# Reshaping an antibody against a ribonuclease P protein

The antibody in this study covered a surface made of two helical stretches and the flexible-looking loops beside them, where hydrophobic side chains lay among polar and charged ones. That surface belonged to the protein component of ribonuclease P from the Bacteroidota/Chlorobiota group. The binder was an Fv, with a heavy chain (HC) and a light chain (LC), each numbered sequentially rather than by an antibody scheme. Every structure here, and every gain, loss or lack of effect, was computed rather than measured.

Target sequence: MSQKLPKSEILRSKKIIQELFQASSSFLYLYPLQIRWISGKAGNSESNTFPQVLFVVPKKKFKKAVLRNLLRRRLKEVYRKNKASFAEKLFQMQYLAIIYIAKEPLSYQEIEKSFCTLLSKETEPKKSE

Starting design: VH: QVQLVESGPGLVQPSQSLSITCTVSGFSLTDNNIHWVRQSPGKGLEWLGVIFSFGKTLYNAAFISRLSITKDNSKSQVFFKMNSLQPNDTAVYYCDRRRYGRRYLSYWGQGTLVTVSA VL: DVLMTQSPLSLPVSLGDQASISCRSSQTLQNPYGKANLEWYLQKPGQSPKLLIYKVSNRYYGVPDRFSGSGSGTDFTLKISRVEAEDLGVYYCFQMYGLPWTFGGGTKLEIK

Predicted starting complex, target first:
């Protein structure tokens, strides 16, 4: 199983993205990240597929596109390098958003720590407010 | 009273398909994942794949071209189908009830022997 | 694929002995911030495998405290402090970190 991030795994549907940010969606927080997801539906017949994933760096917090692109690349690299290690959890998701919620640009290592800790949690996810 | 029972054909001719039904009781397929594992004298234990509680599957890449795992939650049955069997596919085939998170568990059926004639 | 190498292949013991079983992976099973998804199973003669240890060191429900697991990275160990007759059989490690998930080749614990 590749640690690549193929284009087919990139979430692009505006309808699904809107659903991910509804109050009823599953989510977890750990600074500097929030993750949100939609679980697979009963009868889902997909095989060997990671969730479609979206990487979000809010424009309101980072006005310069160069900085947003840098942080987005860090999010993607953290995900790409770690996704196979969390297959047991990630394969239970159909759609995933990884959202940068800090106001300052943090390092790859700080982002990786948060991502891996979030995916290691054994507590039930909180619903959106 | 948890139980998993694998029911298979016993003997399969080369190049034919294998179908095994895992019938479960004492738990729900909507809250549990099911691994498939086989055991042979030459290769030991091999993980073949998993069907997750909501129905997505993850197959061992070595078997993905010929393996299909499906289920019927209302009948409490998981269906294992493998095509193009050869003599080295002779093994005991197990289904294994799995949870990974807070209530971590593994509970195996007794297995069913499948022999592929030479 | 992640190769899981167990040693020894056969471990003859007397009842009451301490036993130690090794499992090594061809690549690290550890992310920077969590424990490996490494399990230990015992298969007694005529039975299916039974879970003993999960995530390296957690004893499964009902497993006696004479069983302990340890290790990190590529090297993992199952120890039995005082072997009893019910402990005889074949021990397997299993990793759920690298795809495909793979078992070790087994270690037979048997009477001298």
């Amino acid at each position: 199983m590749s640690q690549k991030l193929p284009k087919s795994e990139i979430l692009r549907s505006k309808k699904i993205i809107q659903e991910l940010f509804q109050a009823s969606s599953s989510f977890l927080y750990l600074y500097p990240l929030q993750i949100r997801w939609i679980s697979g539906k009963a009868g889902n017949s997909e095989s060997n597929t990671f969730p479609q994933v979206l990487f979000v760096v809010p424009k309101k917090k980072f006005k310069k596109a160069v900085l947003r692109n840098l942080l987005r690349r860090r999010l993607k690299e953290v995900y790409r390098k770690n996704k196979a290690s969390f297959a047991e959890k990630l394969f239970q998701m159909q759609y995933l958003a990884i959202i940068y919620i800090a106001k300052e640009p943090l390092s790859y290592q700080e982002i990786e720590k948060s991502f891996c800790t979030l995916l290691s949690k054994e507590t039930e996810p909180k619903k959106s407010e | 009273q948890v139980q998993l029972v694998e029911s298979g054909p016993g003997l399969v001719q080369p190049s034919q398909s294998l179908s095994i039904t895992c019938t479960v009781s004492g738990f729900s397929l909507t809250d549990n994942n099911i691994h498939w594992v086989r055991q042979s004298p030459g290769k030991g234990l091999e993980w073949l794949g998993v069907i997750f509680s909501f129905g997505k599957t993850l197959y061992n890449a070595a078997f993905i071209s010929r393996l299909s795992i499906t289920k019927d939650n209302s009948k409490s049955q998981v269906f294992f189908k493998m095509n193009s069997l050869q003599p080295n596919d002779t093994a005991v085939y197990y289904c294994d009830r799995r949870r990974y998170g807070r209530r971590y568990l593994s509970y195996w059926g007794q297995g069913t022997l499948v022999t592929v004639s030479a | 694929d992640v190769l899981m190498t167990q040693s020894p292949l056969s471990l003859p013991v007397s009842l009451g002995d301490q036993a130690s079983i090794s499992c090594r992976s061809s690549q690290t099973l550890q992310n920077p911030y969590g424990k490996a998804n490494l399990e230990w199973y015992l298969q007694k003669p005529g039975q299916s495998p039974k879970l003993l240890i999960y995530k390296v060191s957690n004893r499964y429900y009902g497993v006696p405290d004479r069983f302990s697991g340890s290790g990190s990275g590529t090297d993992f160990t199952l120890k039995i402090s005082r072997v009893e007759a019910e402990d005889l059989g074949v021990y397997y490690c299993f990793q759920m970190y690298g795809l495909p998930w793979t078992f070790g080749g087994g270690t037979k614990l048997e009477i001298k």

At the start, CDR-H2 lay along the target loop containing Glu46 and Asn48 and rested against target Phe91 and Gln92. CDR-H3 and the LC loops met the helix carrying target Ser85 to Glu88, while LC Tyr33 reached the other helix at Glu112, Lys113 and Cys116. Each trial was built on, and compared with, the best design so far, called the working design.

## Trial 1: HC Gly55Ala and LC Leu99His

HC Gly55Ala together with LC Leu99His sharply reduced predicted binding. HC Gly55 had only grazed target Asn44 and Ser45, while LC Leu99 had packed against target Met1 and Ala87. The variant could not be placed on the target with confidence, so there were no new contacts to inspect. Alanine may have restricted a turn that needed glycine, or polar histidine may have suited its nonpolar neighbours poorly. Neither change was kept.

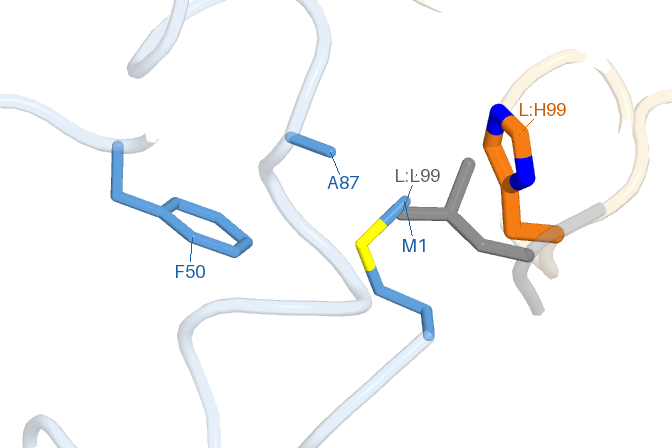
LC Leu99His near target Met1, Phe50 and Ala87, with the old side chain gray, the new one orange and the target's residues blue. Here and below, any dashes link polar atoms that lie close in one sampled model; the discussion ignores those that don't recur across predictions.

## Trial 2: HC Thr57Arg

HC Thr57Arg was predicted to boost binding. The threonine had made backbone-to-backbone hydrogen bonds with target Glu46 and Asn48. Arginine preserved these, added a hydrogen bond to the backbone of target Ser45 and packed against Ser45 and Ser47. Its length probably let it follow the loop further, and no salt bridge with Glu46 appeared. Elsewhere, HC Arg102 gained contact with target Glu122, and HC Lys56 lost a backbone hydrogen bond to target Asn44. This variant became the working design.

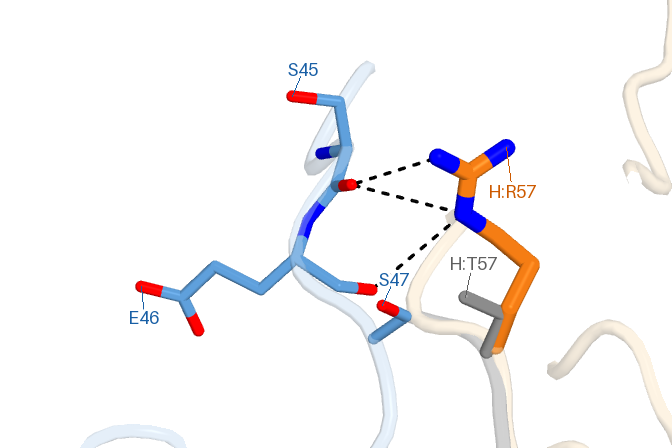
HC Thr57Arg beside target Ser45, Glu46 and Ser47.

## Trial 3: HC Phe52Tyr and HC Leu58Asn

With HC Phe52Tyr and HC Leu58Asn, predicted binding fell steeply. HC Phe52 had rested on target Phe91 and Gln92, and HC Leu58 on target Asn48 and Phe91. No reliable bound arrangement emerged for the variant. Both changes put polar groups beside the Phe91 ring, where burying them without partners would plausibly be costly, although their separate effects were unknown. Both were discarded.

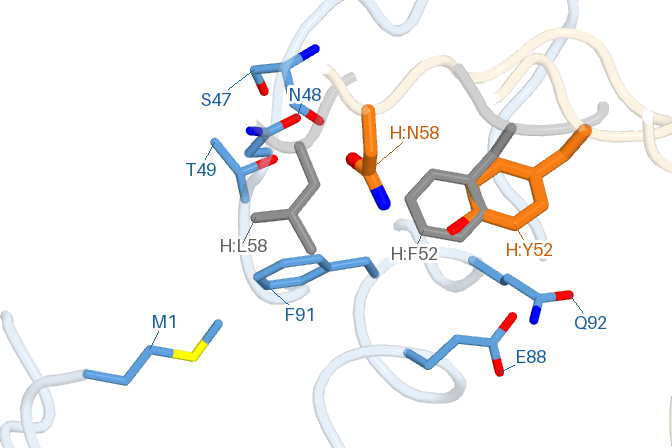
HC Phe52Tyr and HC Leu58Asn among target residues including Asn48, Phe91 and Gln92.

## Trial 4: HC Phe54Ala and LC Gly34Val

Pairing HC Phe54Ala with LC Gly34Val improved predicted binding. HC Phe54 had packed on target Gly40, Asn44 and Gln92 and made backbone hydrogen bonds with Gly43 and Asn44, whereas alanine touched only target Ser39. LC Gly34 had scarcely reached target Ser120, but valine packed against both Ser120 and Phe86.

The binder also shifted on the target. HC Lys56 gained a backbone hydrogen bond to target Gly40 and packing on Gly40 and Ser45, while losing contact with Glu46, and HC Arg57 let go of target Ser45. Valine may have filled a hydrophobic gap, and the smaller alanine may have allowed CDR-H2 to resettle. Neither could be credited alone, and both entered the working design.

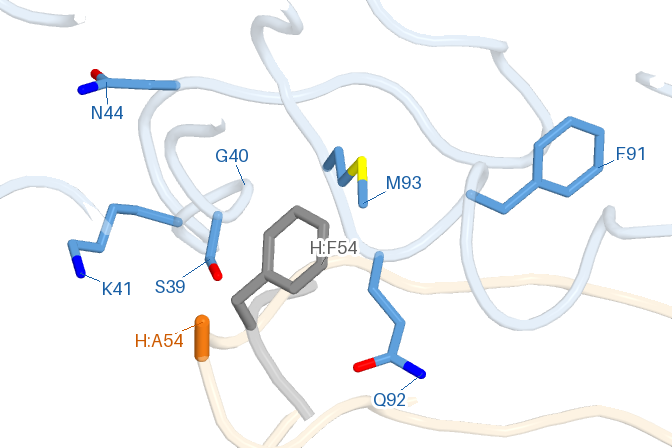
HC Phe54Ala with nearby target residues including Ser39, Gly40, Asn44 and Gln92.

## Trial 5: HC Arg103Lys

HC Arg103Lys left predicted binding essentially unchanged. Neither side chain made lasting contact with the target, and the swap preserved the positive charge. A salt bridge appeared between HC Arg99 and target Glu124 without evident benefit. The working design retained arginine.

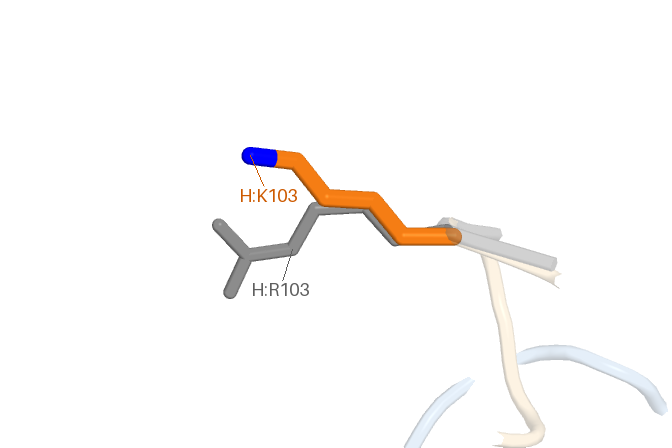
HC Arg103Lys, with no target residue near enough to be drawn.

## Trial 6: HC Ala54Gly and LC Val56Leu

The combination of HC Ala54Gly and LC Val56Leu was predicted to diminish binding. HC Ala54 had packed on target Ser39, but glycine only brushed Gly40, Lys41 and Ala42, and HC Lys56 lost its backbone hydrogen bond to target Gly40. LC position 56 had no steady target contact with either residue.

New salt bridges, from HC Arg99 to target Glu124 and from LC Lys55 to target Glu122, did not make up the difference. Glycine may have loosened CDR-H2, though an indirect effect of the leucine could not be excluded. The pair was dropped.

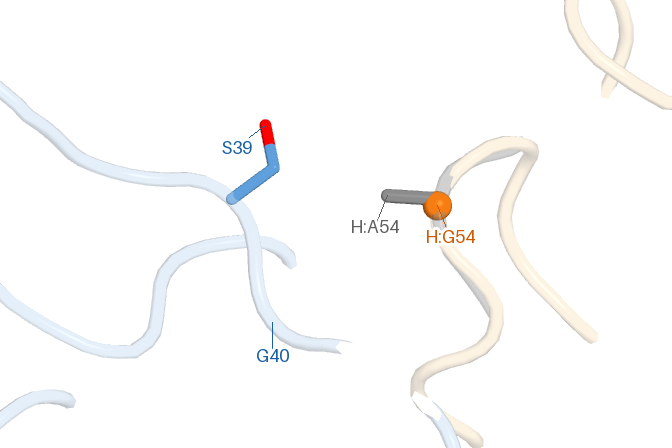
HC Ala54Gly next to target Ser39 and Gly40.

## Trial 7: HC Tyr59Lys

Predicted binding was reduced by HC Tyr59Lys. Lysine kept the backbone hydrogen bond to target Asn48 but lost the tyrosine's packing on Ser47. HC Arg57 also lost its backbone bond to Asn48, and LC Leu99 its contact with target Ala87, although the salt bridge from HC Arg99 to target Glu124 appeared again. The flat ring probably steadied this loop better than a flexible side chain could. Tyrosine stayed.

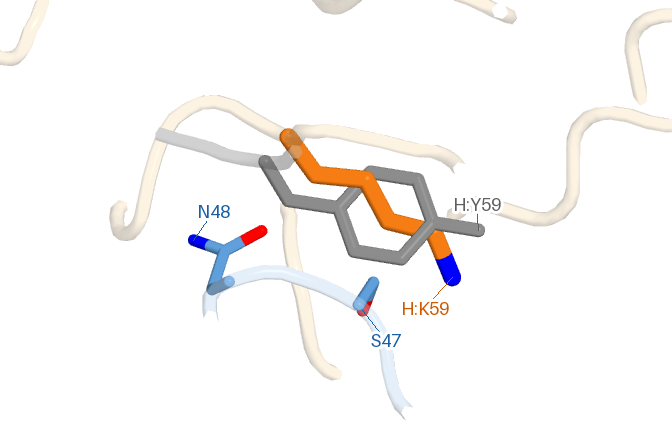
HC Tyr59Lys alongside target Ser47 and Asn48.

## Trial 8: HC Tyr59Gln and LC Asn31Tyr

HC Tyr59Gln plus LC Asn31Tyr greatly reduced predicted binding. Like lysine, glutamine held the backbone bond to target Asn48 but gave up Ser47, and the same HC Arg57 and LC Leu99 contacts disappeared. LC Asn31 had hydrogen-bonded to target Asn82 and packed on Cys116. Tyrosine instead bonded to and packed on target Ser85, and LC Tyr33 lost its hydrogen bond to target Glu112.

The repeated pattern supported a role for the ring at HC position 59, but the LC change may have added to the loss. Neither was carried forward.

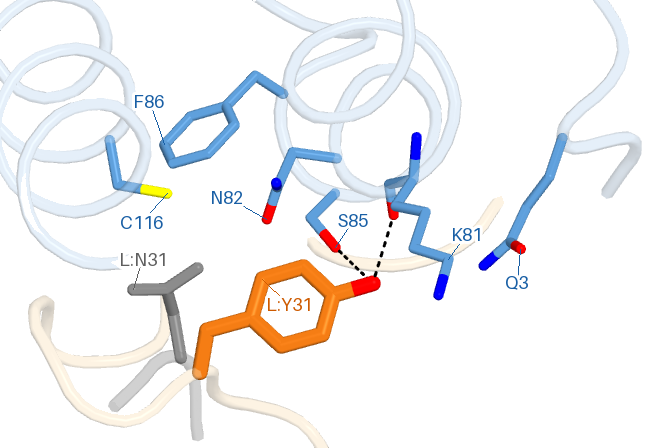
LC Asn31Tyr amid target residues including Asn82, Ser85, Phe86 and Cys116.

## Trial 9: HC Arg102Trp and LC Asn31Arg

Together, HC Arg102Trp and LC Asn31Arg were predicted to boost binding. HC Arg102 by then had no steady target contact, whereas tryptophan lay against target Glu122, Thr123 and Glu124. LC Arg31 exchanged the asparagine's contacts with target Asn82 and Cys116 for a hydrogen bond to the Ser85 backbone, packing on Ser85 and Phe86, and a salt bridge with Glu88.

Nearby, LC Pro32 settled on target Glu112 and Cys116. LC Tyr33 gained a bond to the backbone of target Gln109 but lost its Glu112 hydrogen bond and Cys116 packing. Arginine's long stem and charged tip plausibly suited a helix offering both nonpolar and acidic partners, though the trial did not separate the changes. Both joined the working design.

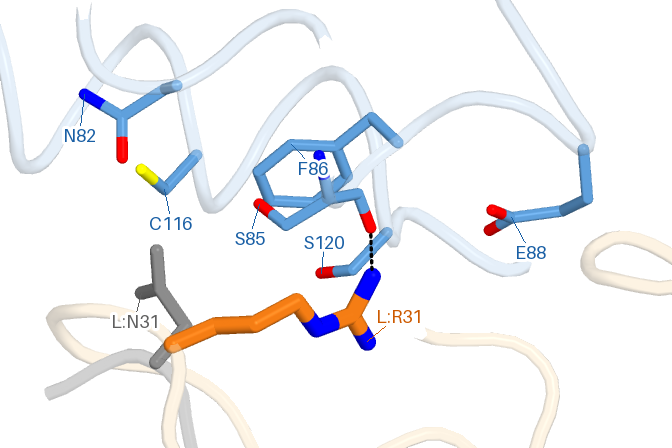
LC Asn31Arg with surrounding target residues including Ser85, Phe86 and Glu88.

## Trial 10: HC Trp102His

After HC Trp102His, predicted binding was about the same. Histidine kept none of the tryptophan's packing on target Glu122 to Glu124. LC Arg31 lost its salt bridge to target Glu88, and LC Trp101 its contact with Ala87. In return, HC Arg99 paired with target Glu124 and LC Met96 packed on Glu88. The tryptophan's contacts therefore seemed dispensable or replaceable. Without a gain, the change was not adopted.

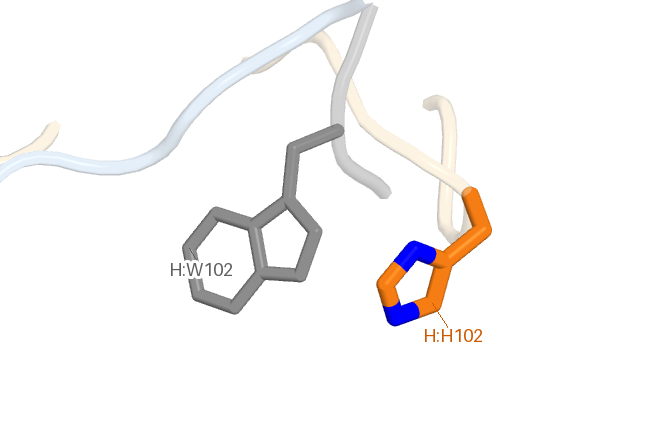
HC Trp102His, with the old binder laid onto the new pose and no target residue close enough to draw.

## Trial 11: HC Arg103Gly

HC Arg103Gly made no appreciable difference to predicted binding. The arginine had lacked a stable partner, while glycine formed a backbone hydrogen bond with target Glu122. Target Glu88 gained contact with LC Met96 but lost the HC Tyr100 packing and the LC Arg31 salt bridge. As in trial 5, the side chain here seemed to matter little, and the working design stood.

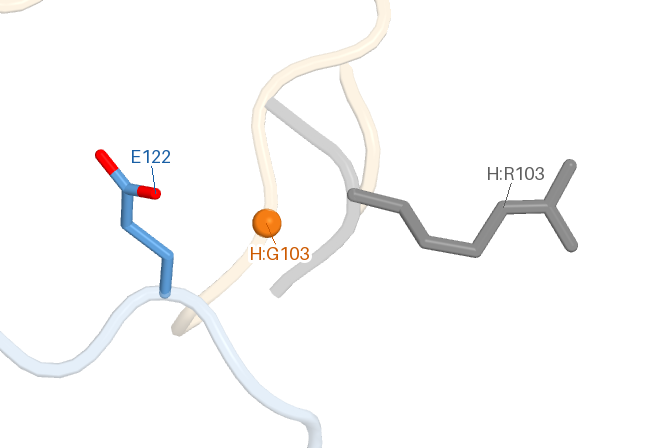
HC Arg103Gly near target Glu122.

## Trial 12: HC Leu58Gly and LC Pro32Leu

Introducing HC Leu58Gly and LC Pro32Leu was predicted to diminish binding severely. HC Leu58 had packed on target Asn48 and Phe91, but glycine hardly touched Asn48 and no longer reached Phe91. LC Leu32 only skimmed target Glu112 and Cys116, where proline had sat closely. HC Lys56, Ile64 and Tyr100 also lost contacts with target Gly40, Asn48 and Glu88, respectively.

A gap beside Phe91 would fit this result and trial 3, but losing proline's rigidity could also have unsettled CDR-L1. Both changes were rejected.

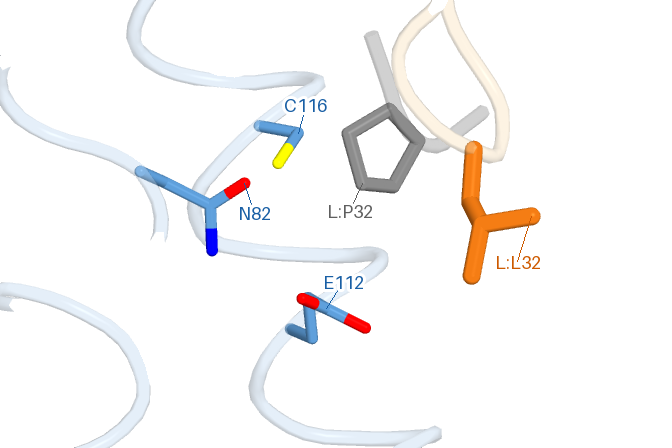
LC Pro32Leu near target Asn82, Glu112 and Cys116.

## Trial 13: HC Lys56His and LC Arg31Leu

A large drop in predicted binding followed HC Lys56His and LC Arg31Leu, and the variant had no dependable position on the target. HC Lys56 had packed on target Gly40, Ser45, Phe91 and Gln92 and hydrogen-bonded to the backbones of Gly40, Thr49, Phe91 and Met93. Histidine, shorter and mostly neutral, was unlikely to reproduce that network. Leucine, in turn, could not supply the polar bonds from LC Arg31 to target Ser85 and Glu88. Either loss might have dominated, and neither change was kept.

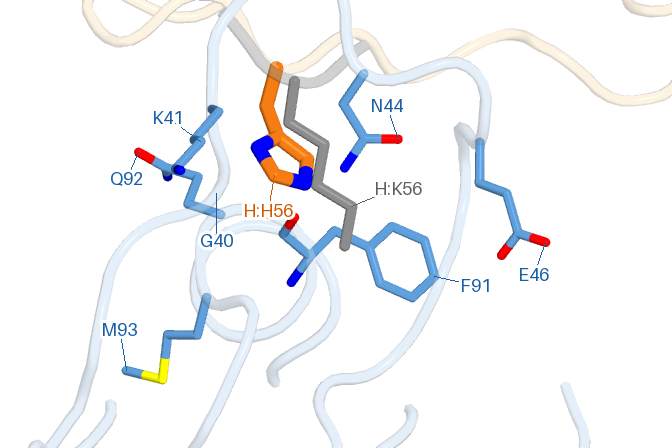
HC Lys56His among target residues including Gly40, Phe91, Gln92 and Met93.

## Trial 14: LC Tyr97Gln

With LC Tyr97Gln, predicted binding held roughly steady. Tyrosine had packed on target Met1 and Ser85, and glutamine retained only Ser85. Target Glu88 lost its bonds to LC Arg31 and Asn37 but gained packing from LC Met96, while HC Trp102 slipped off target Glu124. The contacts did not explain why these losses cost so little. Tyrosine was retained.

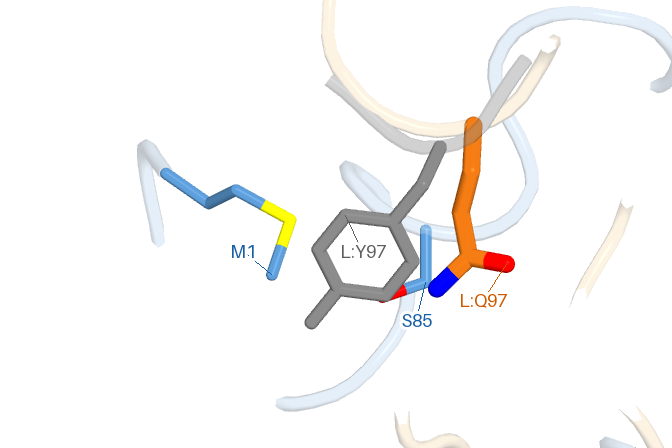
LC Tyr97Gln beside target Met1 and Ser85.

## The overall best design

The design from trial 9 was the best overall, carrying HC Phe54Ala, Thr57Arg and Arg102Trp with LC Asn31Arg and Gly34Val. Its predicted binding was greatly improved over the start, and its interface was modelled with confidence.

Final design: VH: QVQLVESGPGLVQPSQSLSITCTVSGFSLTDNNIHWVRQSPGKGLEWLGVIFSAGKRLYNAAFISRLSITKDNSKSQVFFKMNSLQPNDTAVYYCDRRRYGWRYLSYWGQGTLVTVSA VL: DVLMTQSPLSLPVSLGDQASISCRSSQTLQRPYVKANLEWYLQKPGQSPKLLIYKVSNRYYGVPDRFSGSGSGTDFTLKISRVEAEDLGVYYCFQMYGLPWTFGGGTKLEIK

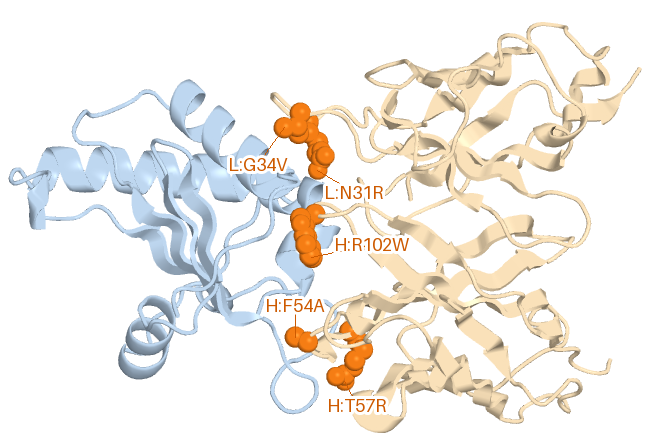
The whole final complex, with the target pale blue, the binder pale orange and the side chains that differ from the start as orange spheres.

## What this target wanted from a binder

The predictions favored a CDR-H2 fitted closely around target Phe91 and the Asn48 loop. That meant hydrophobic side chains at HC 52 and 58, lysine at 56 to reach the target backbone, arginine over threonine at 57, and tyrosine at 59. The best design had a small side chain, alanine, at HC 54. Of these preferences, only those at 57 and 59 were tested singly.

On the LC, the favored design placed arginine at 31 against target Ser85 and Phe86, proline at 32 and valine at 34 against the helices, and leucine at 99 beside target Ala87. All of these rested on paired changes. HC 102, HC 103 and LC 97 tolerated the single substitutions tried, and salt bridges to target Glu88 and Glu124 were poor guides to the outcome.

The predictions argued against replacing the HC Tyr59 ring with a flexible polar side chain. More tentatively, they disfavored adding polarity or opening gaps around target Phe91, shortening HC Lys56, and disturbing HC Gly55 or LC Pro32.